Mutations in a nanobody designed against a BolA family transcriptional regulator

The nanobody covers a surface of helices and adjoining loops, where nonpolar side chains lie among acidic and basic ones. The target is a BolA family transcriptional regulator from Pseudomonadota, possibly a single domain of it. All structures and changes in binding are computed, not measured.

Target sequence: MESNKIEQIIKDGITNCSVKVVDDGFGHYEAEVISDIFKDIGTLDRHKMVFATLGSLVGNEIHALSLKTYTEDEHSN

Starting nanobody sequence: QVQLQESGGGLVQAGGSLRLSCAVSGITVSDNNMYWYRQAPGKQRELVAIIVSKGRTIYADSAKGRFTISRDNTKNTVYLQMDNLKPEDTAVYYCNADSGDDDYWGQGTQVTVSS

The predicted pose of the binder on its target:
Amino acid sequence: MESNKIEQIIKDGITNCSVKVVDDGFGHYEAEVISDIFKDIGTLDRHKMVFATLGSLVGNEIHALSLKTYTEDEHSN
Amino acid sequence: QVQLQESGGGLVQAGGSLRLSCAVSGITVSDNNMYWYRQAPGKQRELVAIIVSKGRTIYADSAKGRFTISRDNTKNTVYLQMDNLKPEDTAVYYCNADSGDDDYWGQGTQVTVSS
């Protein structure tokens, strides 16, 4: 699956976010997601929010997804 | 044995209002972050609103000023009040909770907004 398709799905599902997705060509992806919507939300729950936008693509089109999630402040430091 | 059950969807004219309910059992709504998502035909699921365990509320831009998430801890129920509805709000609305390593979803309730 194209990395930019994954980026668009996450952007469409999570308000006001910046997304960058890279892949290794074997269905293994790393996504960096930056949004202030993550304020007061723990890392595990942030990851579940991202997974919620991808739905059944995880486990089918996306074999492995590693996440880095930040607020704007967390990312700027 | 965690269950989330949405209700309150239906057909409404543009400009109208609906109140969705999510009855929750097996977990406590005030101990968890609670979410509303929606999914329109042919689109992926999008976040609508969050109420974090501490009570702060967060809204998608499409929902700000029109939708209000709330909870009643004595009924263990989460609500989504939807005002000034528009045809683009037509979707299946899902209640969601994250608890520990688990991810719980309701079956969804259909909201249809006619012009």

Numbering is sequential along each chain. Target residues are identified as such, and all others belong to the nanobody.

At the start, CDR1 meets target Asp45 and Met49, and CDR3 meets target Asp45 and Lys48, all helical residues. CDR2 reaches target Ile37 and Met49 and the loop spanning target Lys39 to Ile41. The framework extends the footprint to target Ile9, Gly13, Thr15, Asn16 and Ala52. Each trial alters the working design, meaning the best so far, and is compared with it.

Trial 1. With arginine in place of Asn33 and tyrosine in place of Asp102, the target is predicted to be engaged far worse than by the starting design. Originally, Asn33 in CDR1 hydrogen-bonds to target Asp45, and the backbone of Asp102 in CDR3 bonds to target Lys48. Arginine could in principle pair with the aspartate, but the variant has no reliable placement on the target, and neither mutation can be singled out.

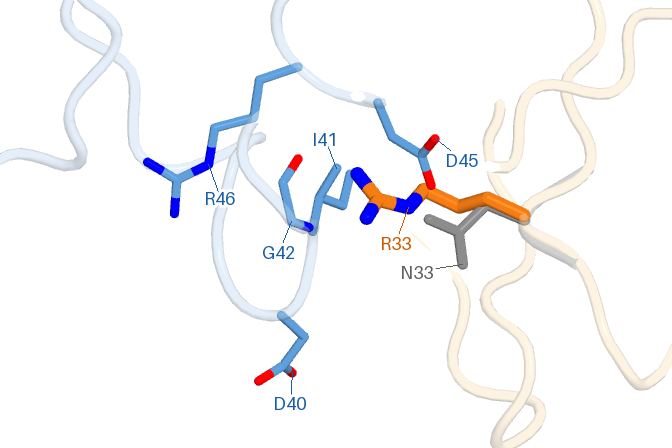
Arginine in place of Asn33, overlaid on the earlier pose near target Asp45 and Arg46, with the old side chain gray, the new one orange and target residues blue. Dashes in these pictures mark polar contacts in a single prediction; only those that persist from model to model count as bonds in the text.

Trial 2. Lysine in place of Asn33 and serine in place of Asp98: predicted binding deteriorates sharply. Serine removes a CDR3 negative charge that lies close to target Asp45, while lysine replaces that residue's short hydrogen-bonding partner with a long cation. Both look reasonable by charge alone, yet no dependable pose emerges. The starting design is kept.

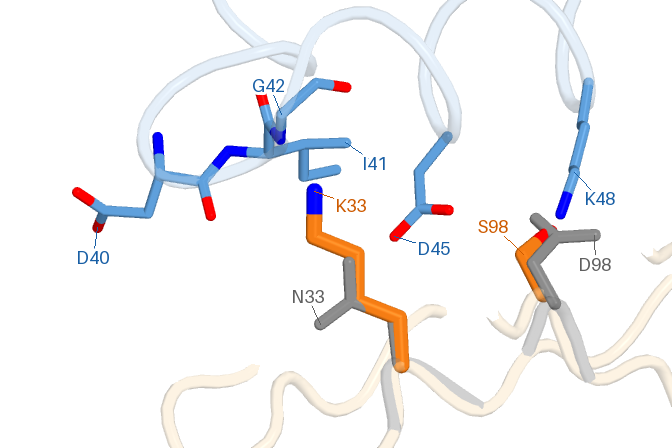
Lysine in place of Asn33 and serine in place of Asp98, overlaid on the earlier pose near target Asp45 and Lys48.

Trial 3. Leucine in place of Asp98 is predicted to be favorable for binding. The aspartate rests against target Asp45 and Lys48, and leucine keeps both contacts without bringing two negative charges together. Relief of that repulsion is a likely reason for the gain. Tyr35 also acquires a hydrogen bond to target Asp45, and a backbone bond to target Lys48 shifts from Asp102 to Asp101. Leu98 enters the working design.

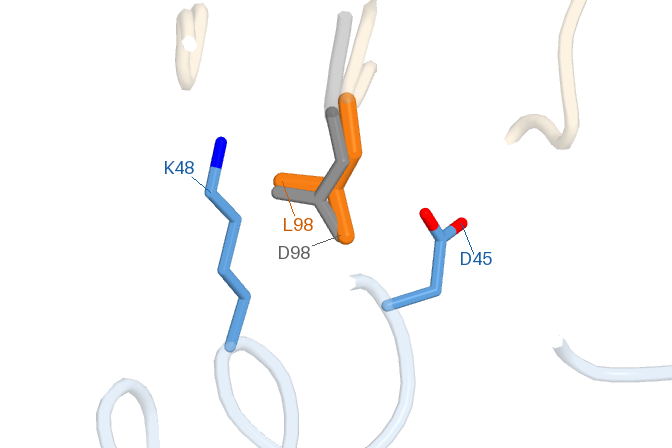
Leucine in place of Asp98, with target Asp45 and Lys48.

Trial 4. Following the introduction of threonine in place of Asp31 and lysine in place of Val52, the target is expected to be bound far worse. Asp31 in CDR1 has no persistent contact, and Val52 in CDR2 only grazes target Asp40 and Ile41. The variant cannot be positioned with confidence, leaving the role of each mutation open.

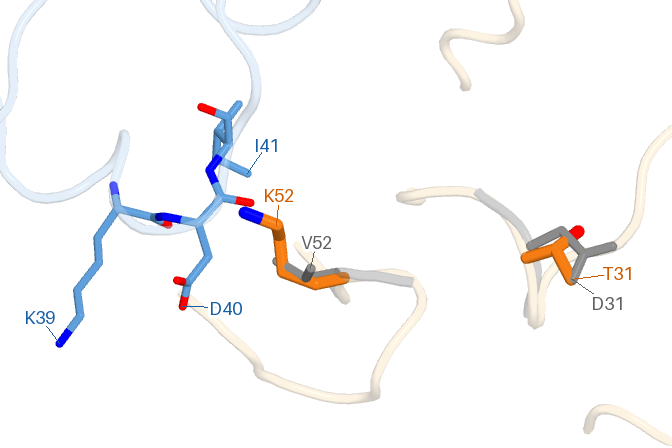
Lysine in place of Val52 and threonine in place of Asp31, overlaid on the earlier pose near target Lys39, Asp40 and Ile41.

Trial 5. With lysine in place of Ser53, the modelled complex seems much more loosely bound. Neither side chain at this CDR2 position holds a lasting contact with the target, and the only change elsewhere is added packing of Ile50 against target Ile41. The contacts do not explain the loss.

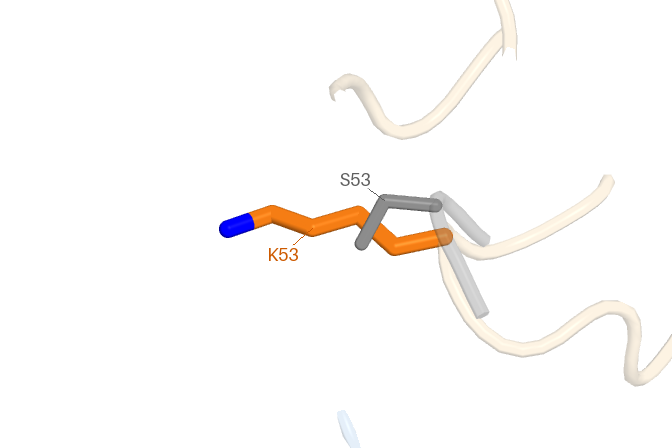
Lysine in place of Ser53, with no target residue near enough to be drawn.

Trial 6. For lysine in place of Val52 together with valine in place of Ser99, the predicted verdict is a large loss. Ser99 in CDR3 makes no regular contact to begin with, and the variant lacks a trustworthy pose. The mutation shared with trial 4 casts suspicion on Lys52.

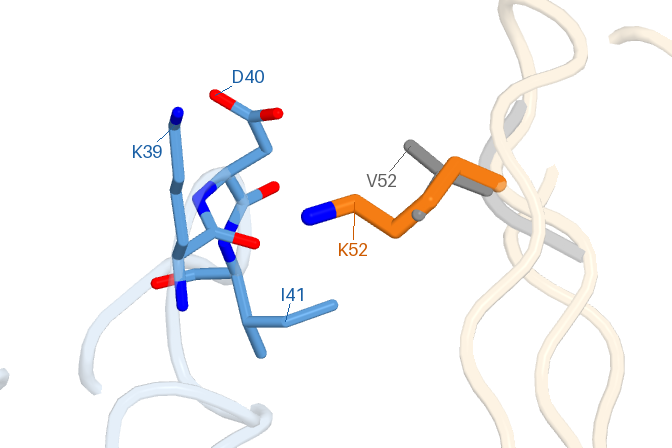
Lysine in place of Val52, overlaid on the earlier pose beside target Lys39, Asp40 and Ile41.

Trial 7. With lysine in place of Val52 as the only mutation, the target is predicted to be engaged far worse. The light contact of valine with target Asp40 and Ile41 gives way to an uncertain pose, so this mutation could by itself account for trials 4 and 6. A compact side chain may suit this edge of the loop better than a long one, despite the nearby acid.

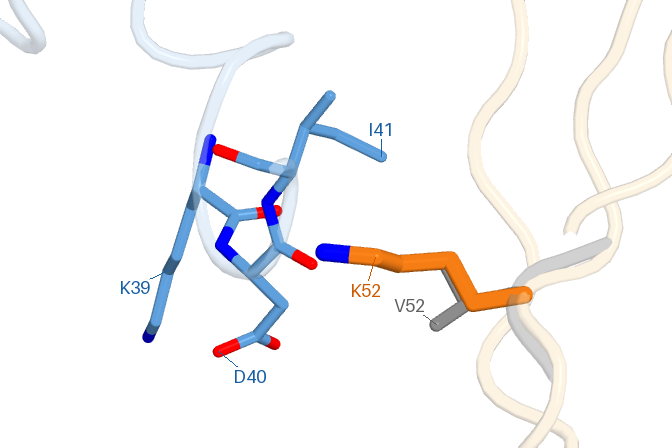
Lysine in place of Val52 alone, overlaid on the earlier pose near target Lys39, Asp40 and Ile41.

Trial 8. Lysine in place of Val52 and methionine in place of Asp103: predicted binding falls steeply. Here a pose is obtained. Lys52 lies against target Asp40 and hydrogen-bonds to its backbone, while Met103 in CDR3 packs on target Lys48, which the aspartate only brushes. However, three hydrogen bonds disappear: Tyr35 to target Asp45, Arg56 to the backbone of target Lys39, and the Asp101 backbone to target Lys48. The new contacts apparently do not repay the disturbance, and the working design still carries only the Leu98 mutation.

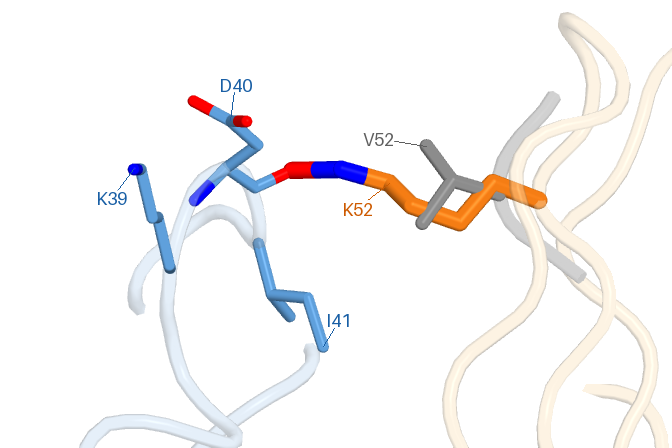
Lysine in place of Val52, with target Lys39, Asp40 and Ile41.

Trial 9. Leucine in place of Tyr35, combined with valine in place of Ser99, is computed to favor binding. In CDR1, leucine gives up the tyrosine's hydrogen bond to target Asp45 but still packs against target Met49, a natural partner for an aliphatic side chain. Val99 comes just within reach of target Lys48. Elsewhere, framework Arg45 gains a hydrogen bond to the backbone of target Ala52, Val52 settles against target Ile41, and the backbone bond to target Lys48 returns from Asp101 to Asp102. This suggests a better overall fit, though the credit cannot be divided. Both mutations join Leu98 in the working design.

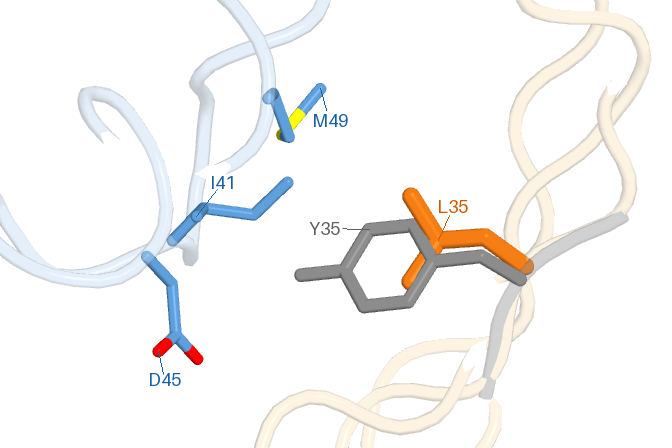
Leucine in place of Tyr35, with target Ile41, Asp45 and Met49.

Trial 10. Following the introduction of alanine in place of Ile58, the target is expected to be bound about as well as by the working design. This CDR2 isoleucine packs against target Ile37, which alanine hardly reaches. The contact therefore appears to contribute little. With no clear gain, Ile58 stays.

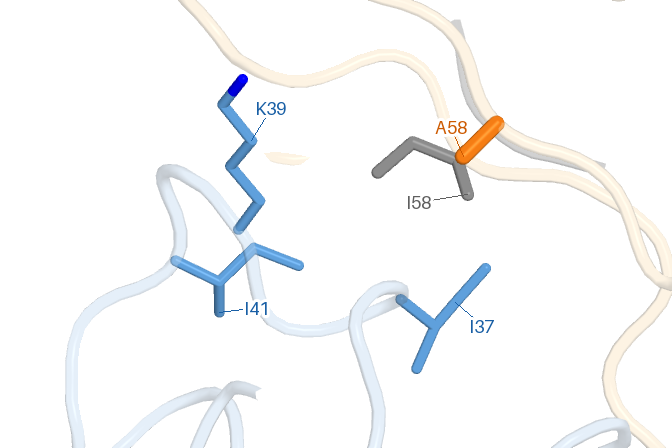
Alanine in place of Ile58, with target Ile37, Lys39 and Ile41.

Trial 11. With threonine in place of Asn33, the modelled complex seems far more loosely bound. Asparagine hydrogen-bonds to target Asp45, whereas the threonine variant finds no convincing pose. Threonine can also donate a hydrogen bond, so the reach and geometry of the amide probably matter more than polarity alone. This reading also fits trials 1 and 2.

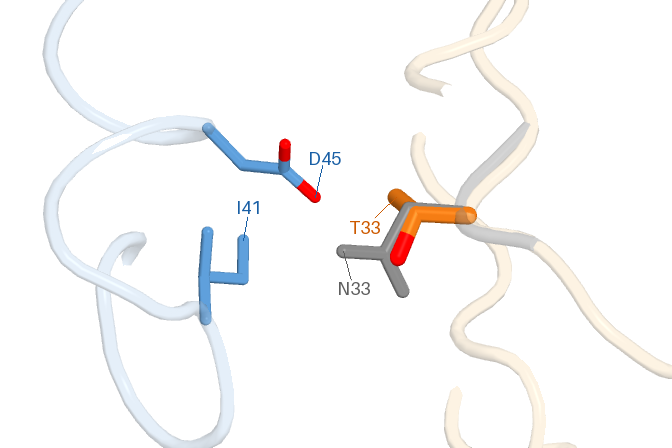
Threonine in place of Asn33, overlaid on the earlier pose near target Ile41 and Asp45.

Trial 12. For valine in place of Ile58, the predicted verdict is roughly neutral. Valine is one carbon smaller and preserves the packing against target Ile37. As with alanine, the position seems tolerant of a smaller nonpolar side chain. The working design is unchanged.

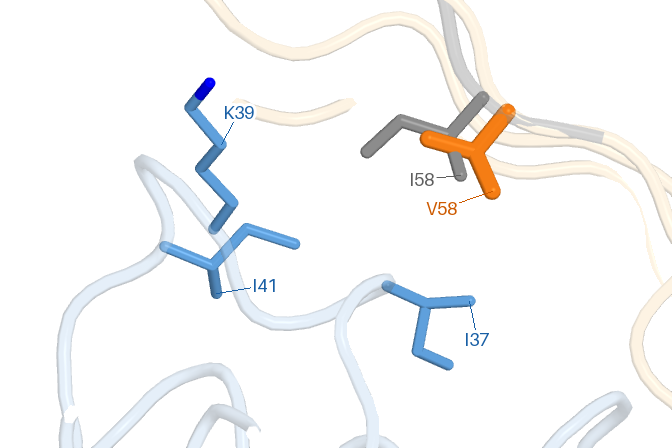
Valine in place of Ile58, with target Ile37, Lys39 and Ile41.

Trial 13. With leucine in place of Val99, the target is predicted to be engaged worse. Valine makes only glancing contact with target Lys48, while Leu99 forms a backbone hydrogen bond to it. An added bond does not explain the decline, although the loss of valine's beta branch might alter how CDR3 sits. Val99 is retained.

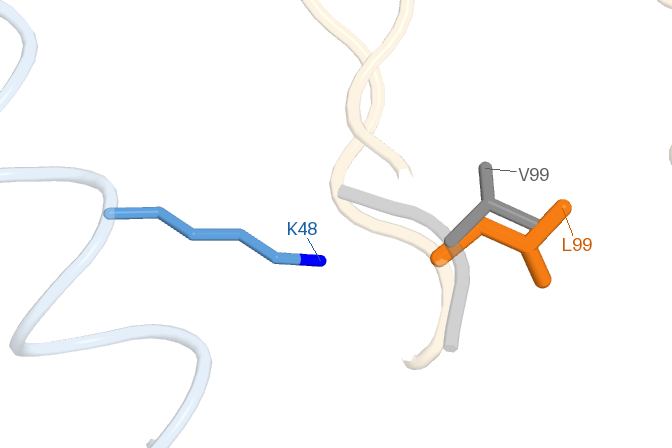
Leucine in place of Val99, with target Lys48.

Trial 14. Serine in place of Asn33 and phenylalanine in place of Leu98: predicted binding deteriorates greatly. Both original residues meet target Asp45, Asn33 through a hydrogen bond and Leu98 through packing that extends to target Lys48. The variant's placement is unresolved. Given trial 11, losing the asparagine may be enough, so phenylalanine cannot be judged separately.

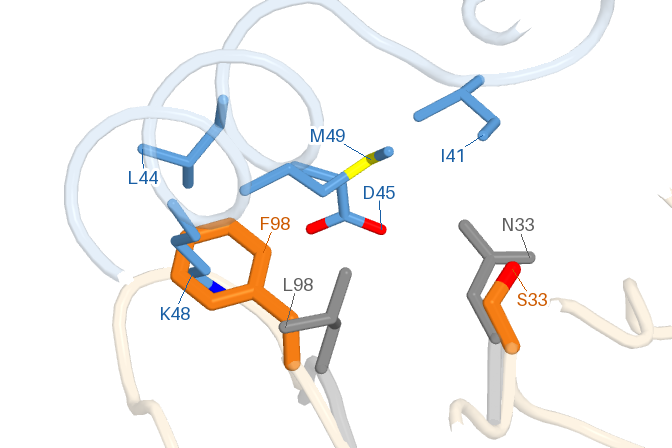
Phenylalanine in place of Leu98 and serine in place of Asn33, overlaid on the earlier pose near target Asp45, Lys48 and Met49.

Trial 15. Histidine in place of Arg56, with glutamine in place of Asp102, is predicted to be strongly unfavorable. Arg56 in CDR2 packs along target Lys39 and Asp40, hydrogen-bonding to the backbone of the first and forming a salt bridge with the second. Asp102 bonds through its backbone to target Lys48. No reliable pose remains. The shorter, mostly neutral histidine is unlikely to reproduce the arginine's contacts, but its effect is not isolated.

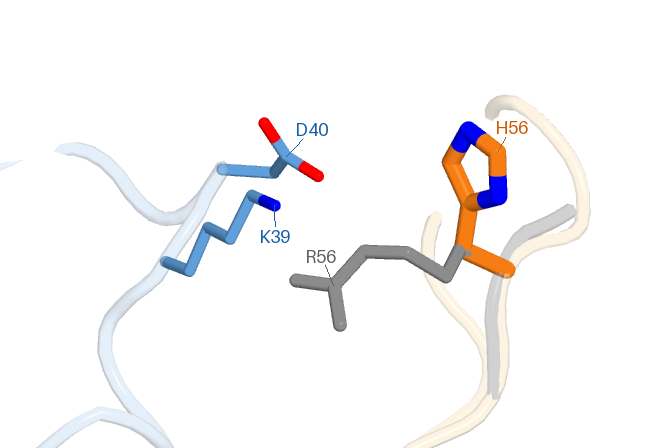
Histidine in place of Arg56, overlaid on the earlier pose near target Lys39 and Asp40.

Trial 16. Following the introduction of leucine in place of Val52, the target is expected to be bound far worse. Valine packs against target Ile41 in the working design, and the leucine variant cannot be placed with any certainty. Since both leucine and lysine fare poorly, size or shape is a likelier constraint than charge alone.

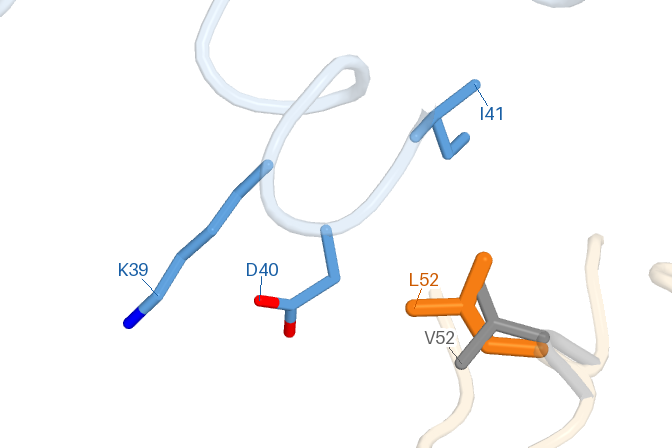
Leucine in place of Val52, overlaid on the earlier pose near target Lys39, Asp40 and Ile41.

The best design overall is that of trial 9, with leucine in place of Tyr35, leucine in place of Asp98 and valine in place of Ser99. It is predicted to bind far better than the starting design, with moderate confidence in the modelled interface.

Final nanobody sequence: QVQLQESGGGLVQAGGSLRLSCAVSGITVSDNNMLWYRQAPGKQRELVAIIVSKGRTIYADSAKGRFTISRDNTKNTVYLQMDNLKPEDTAVYYCNALVGDDDYWGQGTQVTVSS

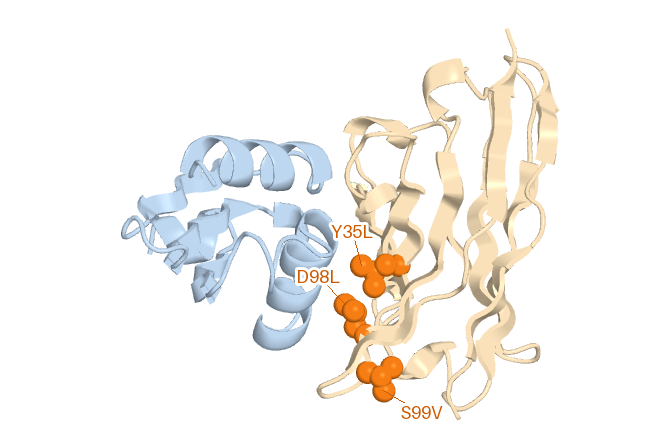
The final complex, with the target pale blue, the nanobody pale orange and side chains that differ from the start shown as orange spheres.

Around target Asp45 and Lys48, the predictions favor asparagine at position 33 as a hydrogen-bond donor, nonpolar leucine at 98, and backbone bonds from Gly100 and Asp102. They favor Leu35, against target Met49, and Val99 as a pair. At the loop spanning target Lys39 to Ile41, they favor compact valine at 52 and are consistent with a need for long, cationic arginine at 56. Position 58 accepts isoleucine, valine or alanine.

Other contacts are present but untested by mutation. Ile50 packs against target Ile37, Ile41 and Met49, Tyr37 and Trp105 against target Ala52, and Gln44 against target Ile9. Leu47 shares a backbone hydrogen bond with target Gly13, and Asp61 bonds to target Thr15 and Asn16.

The predictions argue against aspartate at 98, replacing Asn33, longer side chains at 52, lysine at 53 and leucine at 99. None of the variants that add a positive charge near target Asp40 or Asp45 improves predicted binding, so a good fit appears to matter more here than an extra opposing charge.